Interviewer: The target is the UPF0102 protein Pan44_44220, from bacteria.

Target sequence: MNPRGWLTRLLGDEGERIAARHLKSKGYRILARQARSRLGEIDLIARDRDVIVFVEVKSRRDQREGSPAEAVDRRKQRKLTQLALGWLKTRRLLGHPARFDVIAIRWDADGKPDIKHEQSAFDAADLGQMY

Starting binder: SLPEDEFRGFYVSPYPGQTEEELRQERKENFKEFLREMRRDTGMSREEVAALVAEALRKRFAEEGDEMGVLTLEDFERILELFAAGRLDQ

Designer: All structures and outcomes here are model predictions, untested by experiment.

Interviewer: Trial 1 makes F7H and E20R. The binder's loop residue Phe7 rests against target Ala35, Arg36, Ser37, Gly86 and Trp87, while its Glu20 forms a salt bridge with target Arg29. What happens?

Designer: It scores about level with the parent sequence, which stays. Neither new residue holds a steady contact and the binder shifts, so the contacts don't explain the tie.

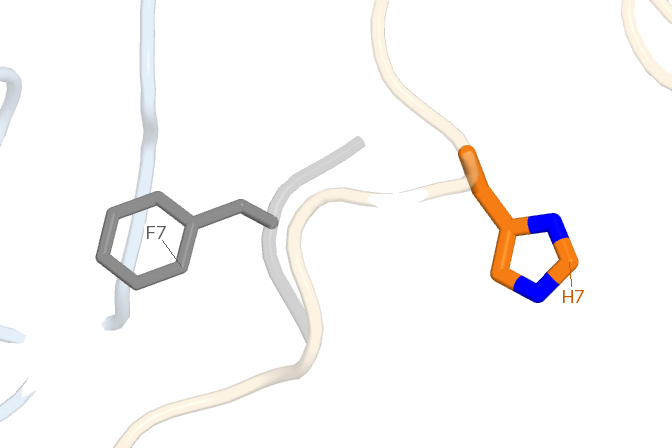
F7H, with the old binder overlaid on the new pose: old side chains are gray, new ones orange and target residues blue, though none is close enough to draw here. The close-ups each come from a single predicted structure, whose polar contacts are dashed; the text counts only contacts that most of the models share.

Interviewer: Trial 2 combines D5N, F10Y and Q25R. In the binder's loop, Asp5 grazes the target and Phe10 touches target Leu10. Gln25 has no steady contact.

Designer: Predicted binding is much stronger, and this becomes the parent sequence. Tyr10 lies against target Arg33, hydrogen bonding backbone to backbone. Binder Tyr11 moves to target Arg91, and binder Val12 meets target Ile30. The loop seems better seated along the target's strand, though no substitution can be credited alone.

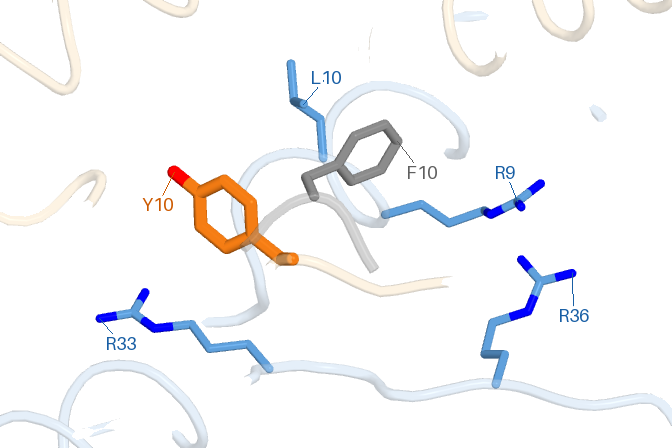
F10Y beside target Arg9, Leu10, Arg33 and Arg36.

Interviewer: What about E6M with D41S in trial 3? Glu6 brushes target Arg36 and Ser37. Asp41, in the binder's first helix, hydrogen bonds to target Trp6 and the backbone of target Met1.

Designer: That scores far below the parent sequence. Ser41 keeps Trp6 but loses Met1, the binder's Met6 finds no steady partner, and the pose shifts. The missing bond may contribute.

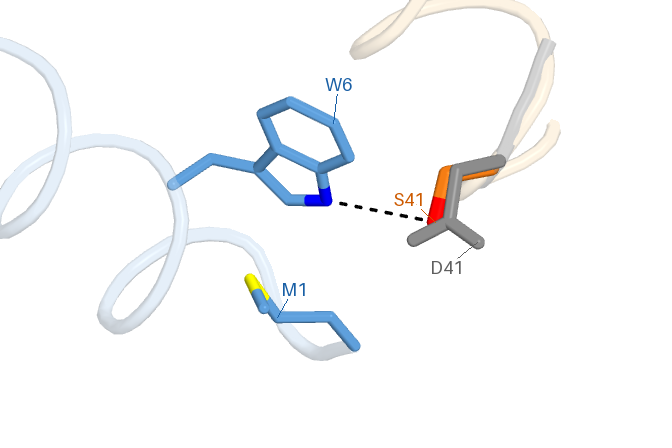
D41S near target Met1 and Trp6, with the old binder overlaid.

Interviewer: Trial 4 is P16Y. This loop proline sits among target Arg47, Ile52, Leu93 and His96.

Designer: Predicted binding is much weaker. Tyr16 makes no lasting contact, the binder moves, and its Phe7 leaves target Ala35 through Ser37. A compact, rigid proline probably both fits the site and shapes the loop.

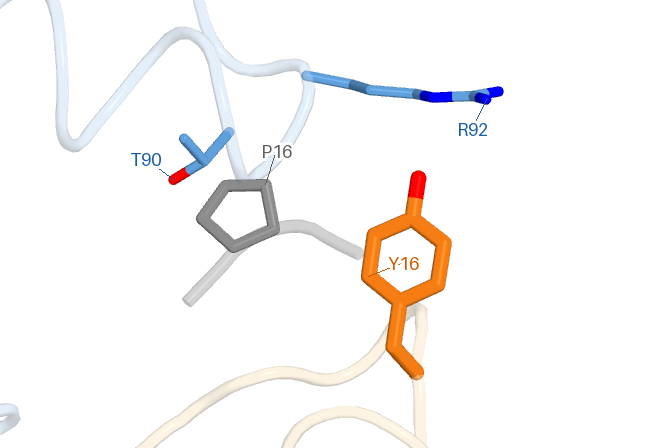
P16Y near target Thr90 and Arg92, with the old binder overlaid.

Interviewer: Trial 5 pairs P16F, at that same site, with E64Y. Glu64, in the binder's second helix, forms salt bridges with target Arg17 and Arg21.

Designer: The pair scores far below the parent sequence. The placement is too uncertain to read contacts, but losing either the proline or the negative charge could hurt.

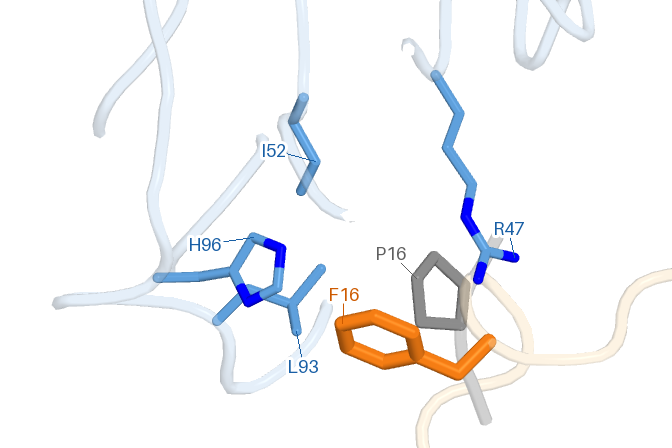
P16F with target Arg47, Ile52, Leu93 and His96.

Interviewer: And A56I, in trial 6? Ala56, also in the second helix, touches target Leu7.

Designer: Much weaker predicted binding. Ile56 reaches target Leu11 as well, but binder Met38 loses target Pro3 and binder Arg60 stops packing against target Arg17. The branched side chain may wedge the helices apart.

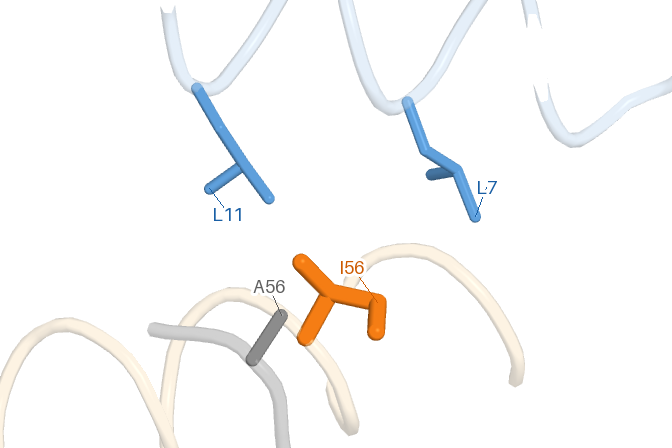
A56I beside target Leu7 and Leu11.

Interviewer: Trial 7 is D41Q alone, replacing the aspartate that bonds to target Met1 and Trp6.

Designer: It scores far below the parent sequence. Gln41 still leans on Trp6 but makes neither hydrogen bond, and binder Phe7 loses contacts too. A short, charged acceptor seems to suit the target's N-terminus.

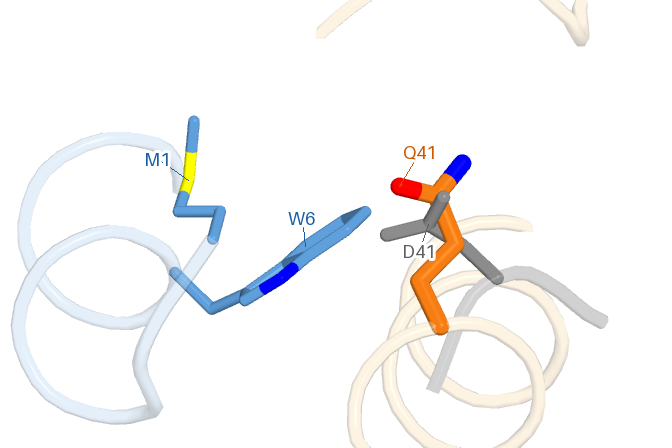
D41Q beside target Met1 and Trp6.

Interviewer: Trial 8 makes Y11N. The loop's Tyr11 contacts target Ala32 and Arg91, hydrogen bonding to the latter.

Designer: Predicted binding is weaker. Asn11 only skims the target, and binder Val12 and Ser13 lose hydrogen bonds to the target's strand. The large ring probably braces this stretch.

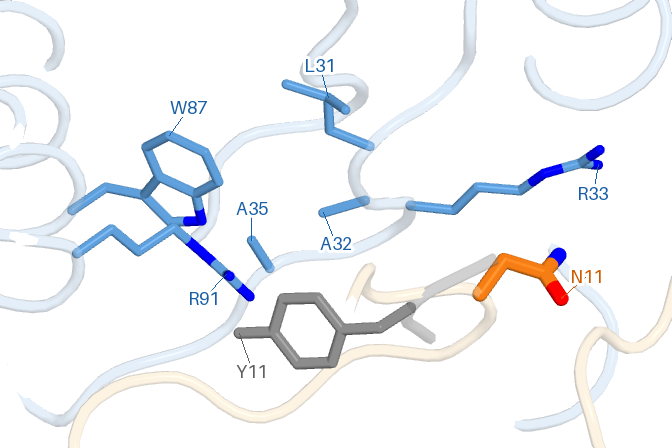
Y11N among target Leu31, Ala32, Arg33, Ala35, Trp87 and Arg91.

Interviewer: Trial 9 brings P14W, F31I and R60V. Pro14 grazes target Leu31, and Phe31 touches target Leu10. Arg60, in the second helix, packs against target Leu11 and Arg17 and bonds to Leu11's backbone, despite nearby positive charges.

Designer: Together they score below the parent sequence. Trp14 and Ile31 make only glancing contact, and Val60 touches Leu11 without the bond. Shorter side chains may loosen the helical contact, but the effects can't be separated.

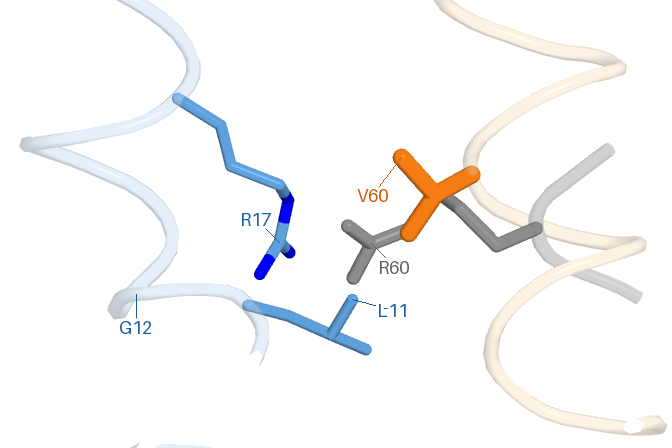
R60V near target Leu11, Gly12 and Arg17.

Interviewer: Trial 10 has Y10F and V49I. Tyr10 lies along target Arg33, while Val49 has no steady target contact.

Designer: Predicted binding comes out weaker. Phe10 trades Arg33 for target Leu10, and binder Tyr11 loses target Arg91. The loop's rearrangement may be the cost, though Ile49, still without contacts, could be involved.

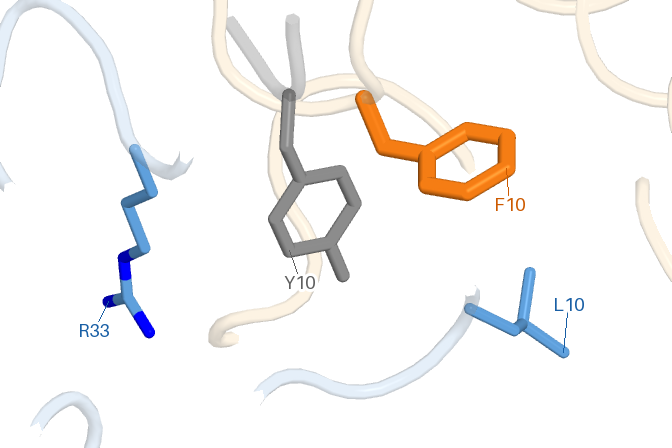
Y10F beside target Leu10 and Arg33.

Interviewer: Trial 11 is R60Y, replacing the arginine at target Leu11 and Arg17.

Designer: It scores below the parent sequence. Tyr60 packs against both but, like valine, lacks the bond to Leu11's backbone. That bond seems worth more than relieving charge repulsion.

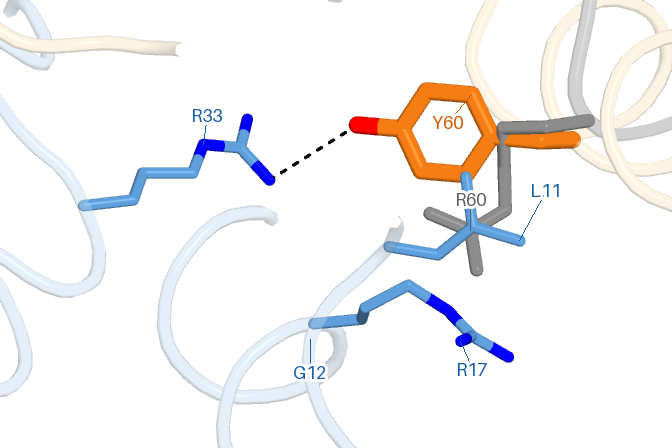
R60Y with target Leu11, Gly12, Arg17 and Arg33.

Interviewer: Trial 12 combines E6S, P14K and P16F. Glu6 and Pro14 touch the target lightly, and Pro16 occupies the site by target Ile52.

Designer: Predicted binding is far weaker. Ser6 and Lys14 lack steady contacts. Phe16 reaches target Arg47, Ile52 and His96, but the pose shifts and binder Phe7 slips. As with tyrosine, an aromatic here may displace the loop.

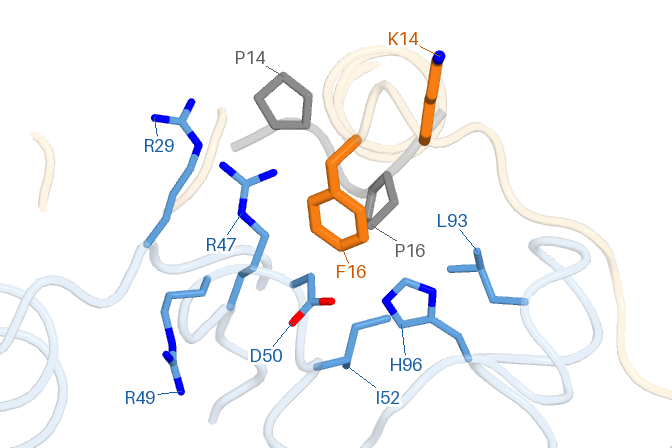
P16F and P14K near target Arg29, Arg47, Ile52, Leu93 and His96.

Interviewer: How do L2Y, M38I and L57F fare in trial 13? Leu2 grazes target Lys89. In the binder's helices, Met38 touches target Pro3 and Trp6, and Leu57 touches target Leu10.

Designer: They score below the parent sequence. Tyr2 has no steady contact, Ile38 loses Pro3, and Phe57 adds target Leu11. Shape may matter more than bulk on this hydrophobic face.

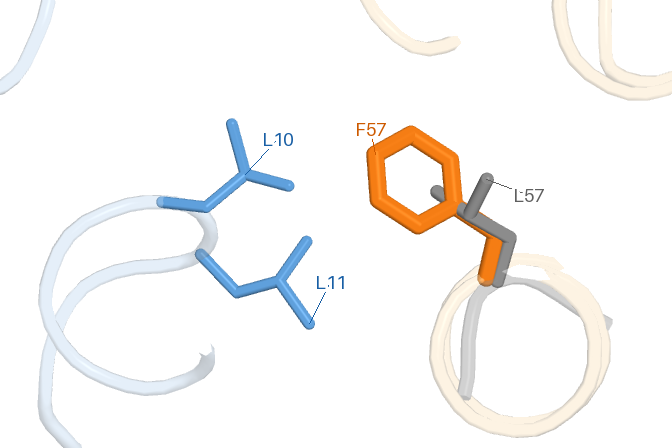
L57F beside target Leu10 and Leu11.

Interviewer: Trial 14 makes Y10M and E64D, changing the partners of target Arg33 and of target Arg17 and Arg21, respectively.

Designer: Predicted binding is much weaker. Met10 has no steady contact, and binder Tyr11 loses its bond to target Arg91. Asp64 keeps the charge but loses both salt bridges, perhaps for lack of reach.

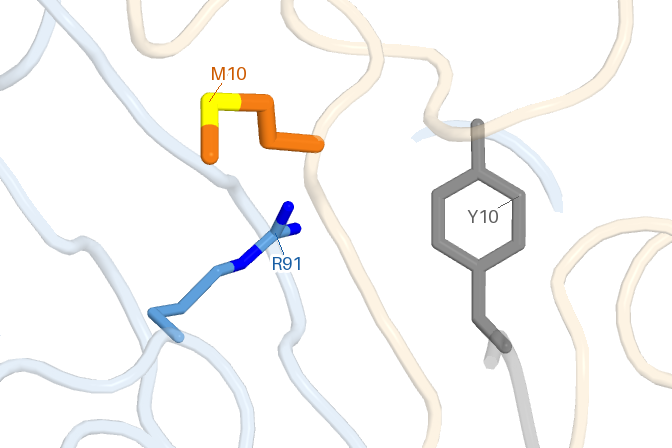
Y10M with target Arg91 and the old binder overlaid.

Interviewer: Trial 15 pairs Y10G with E37H. Tyr10 sits at target Arg33, and Glu37, in the first helix, against target Trp6.

Designer: This scores below the parent sequence. His37 keeps Trp6, but the pose shifts and Gly10 bonds to the backbone of target Leu31 instead. Without a ring, the loop may slide out of register.

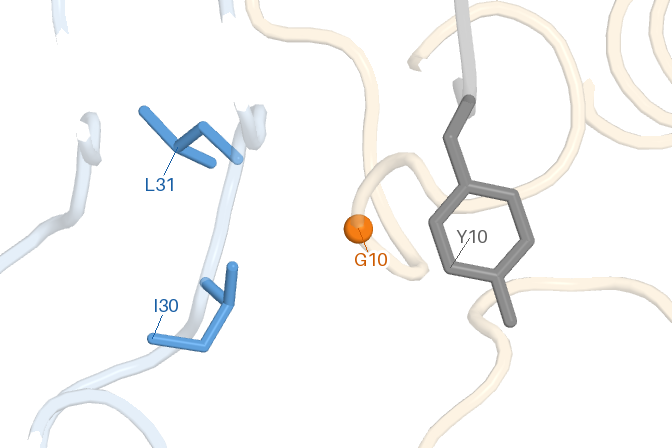
Y10G near target Ile30 and Leu31, with the old binder overlaid.

Interviewer: Trial 16 combines Y10F with R27A. Tyr10 again starts at target Arg33, and Arg27, in the first helix, has no steady target contact.

Designer: Predicted binding is stronger, so both are carried forward. Phe10 keeps the backbone bond to Arg33 and packs against target Arg9, Leu10, Arg33 and Gln34. Binder Glu37 gains a salt bridge to target Arg36. Since Y10F fared differently alongside V49I, context matters. Ala27 has no steady contact, but shedding positive charge might help against this arginine-rich target.

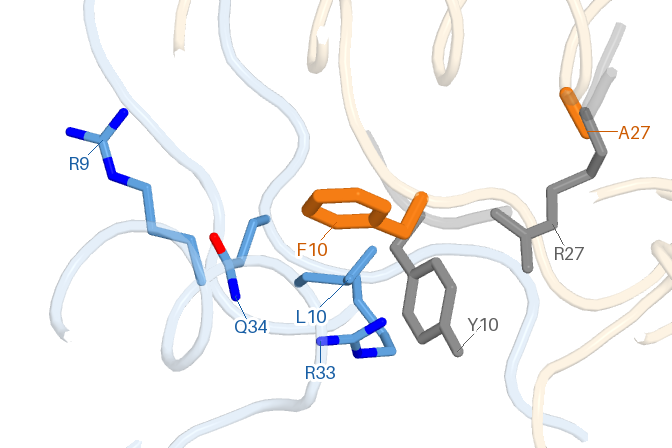
Y10F and R27A, with target Arg9, Leu10, Arg33 and Gln34.

Interviewer: Trial 17 is V12L. The loop's Val12 touches target Ile30, Leu31 and Arg33, with a backbone bond to Leu31.

Designer: It scores above the parent sequence and replaces it. Leu12 keeps Ile30, Arg33 and the backbone bond. Binder Tyr11 gains packing against target Trp87 and Arg91, although binder Ser13 loses its backbone pairing. The longer side chain may seat its neighbor better.

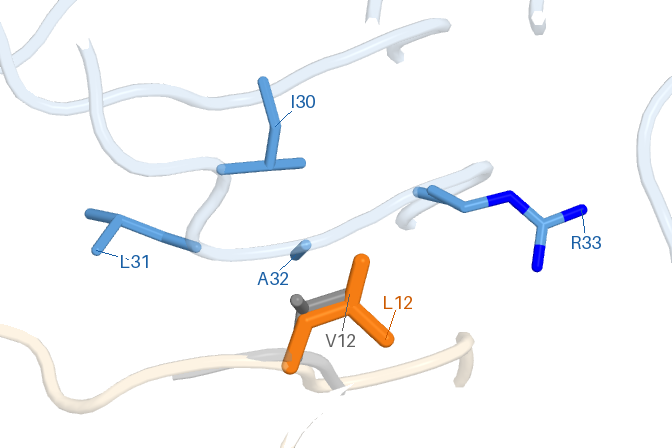
V12L beside target Ile30, Leu31, Ala32 and Arg33.

Interviewer: Which design is best overall?

Designer: That one, carrying D5N, V12L, Q25R and R27A, with position 10 back at phenylalanine. Its predicted binding is far stronger than the starting binder's, and its interface is modelled confidently.

Final binder: SLPENEFRGFYLSPYPGQTEEELRREAKENFKEFLREMRRDTGMSREEVAALVAEALRKRFAEEGDEMGVLTLEDFERILELFAAGRLDQ

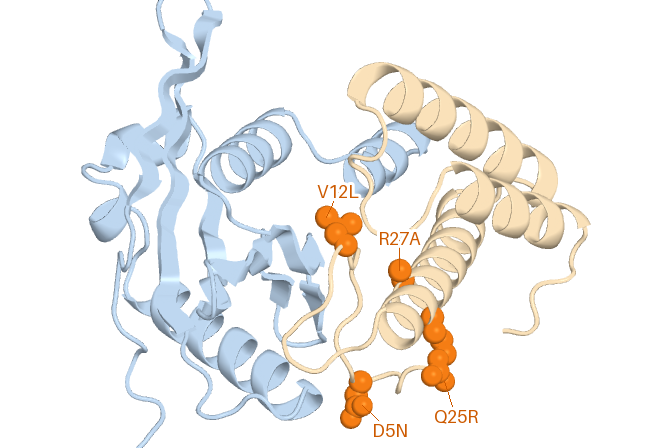
The final complex, target pale blue and binder pale orange, with side chains that differ from the start as orange spheres.

Interviewer: What does this target want from a binder?

Designer: The predictions favor a loop that pairs with the backbone of target Leu31, Arg33 and Arg36. That loop does best with an aromatic at 10, tyrosine at 11 against target Trp87 and Arg91, leucine at 12 and proline at 16. Binder Phe7 packs broadly, though an early design tolerates its replacement alongside E20R.

They also favor hydrophobic helix residues, including the binder's Phe31, Phe34, Met38, Leu57 and small Ala56, covering target Pro3, Trp6, Leu7 and Leu10. Binder Asp41 and Arg60 secure the edges with hydrogen bonds, and binder glutamates at 26, 37 and 67 meet target Arg91, Arg36 and Lys24. The changes to avoid are aromatics at 16, extra bulk at 56, small side chains at 11, and giving up the hydrogen bonds at 41 and 60.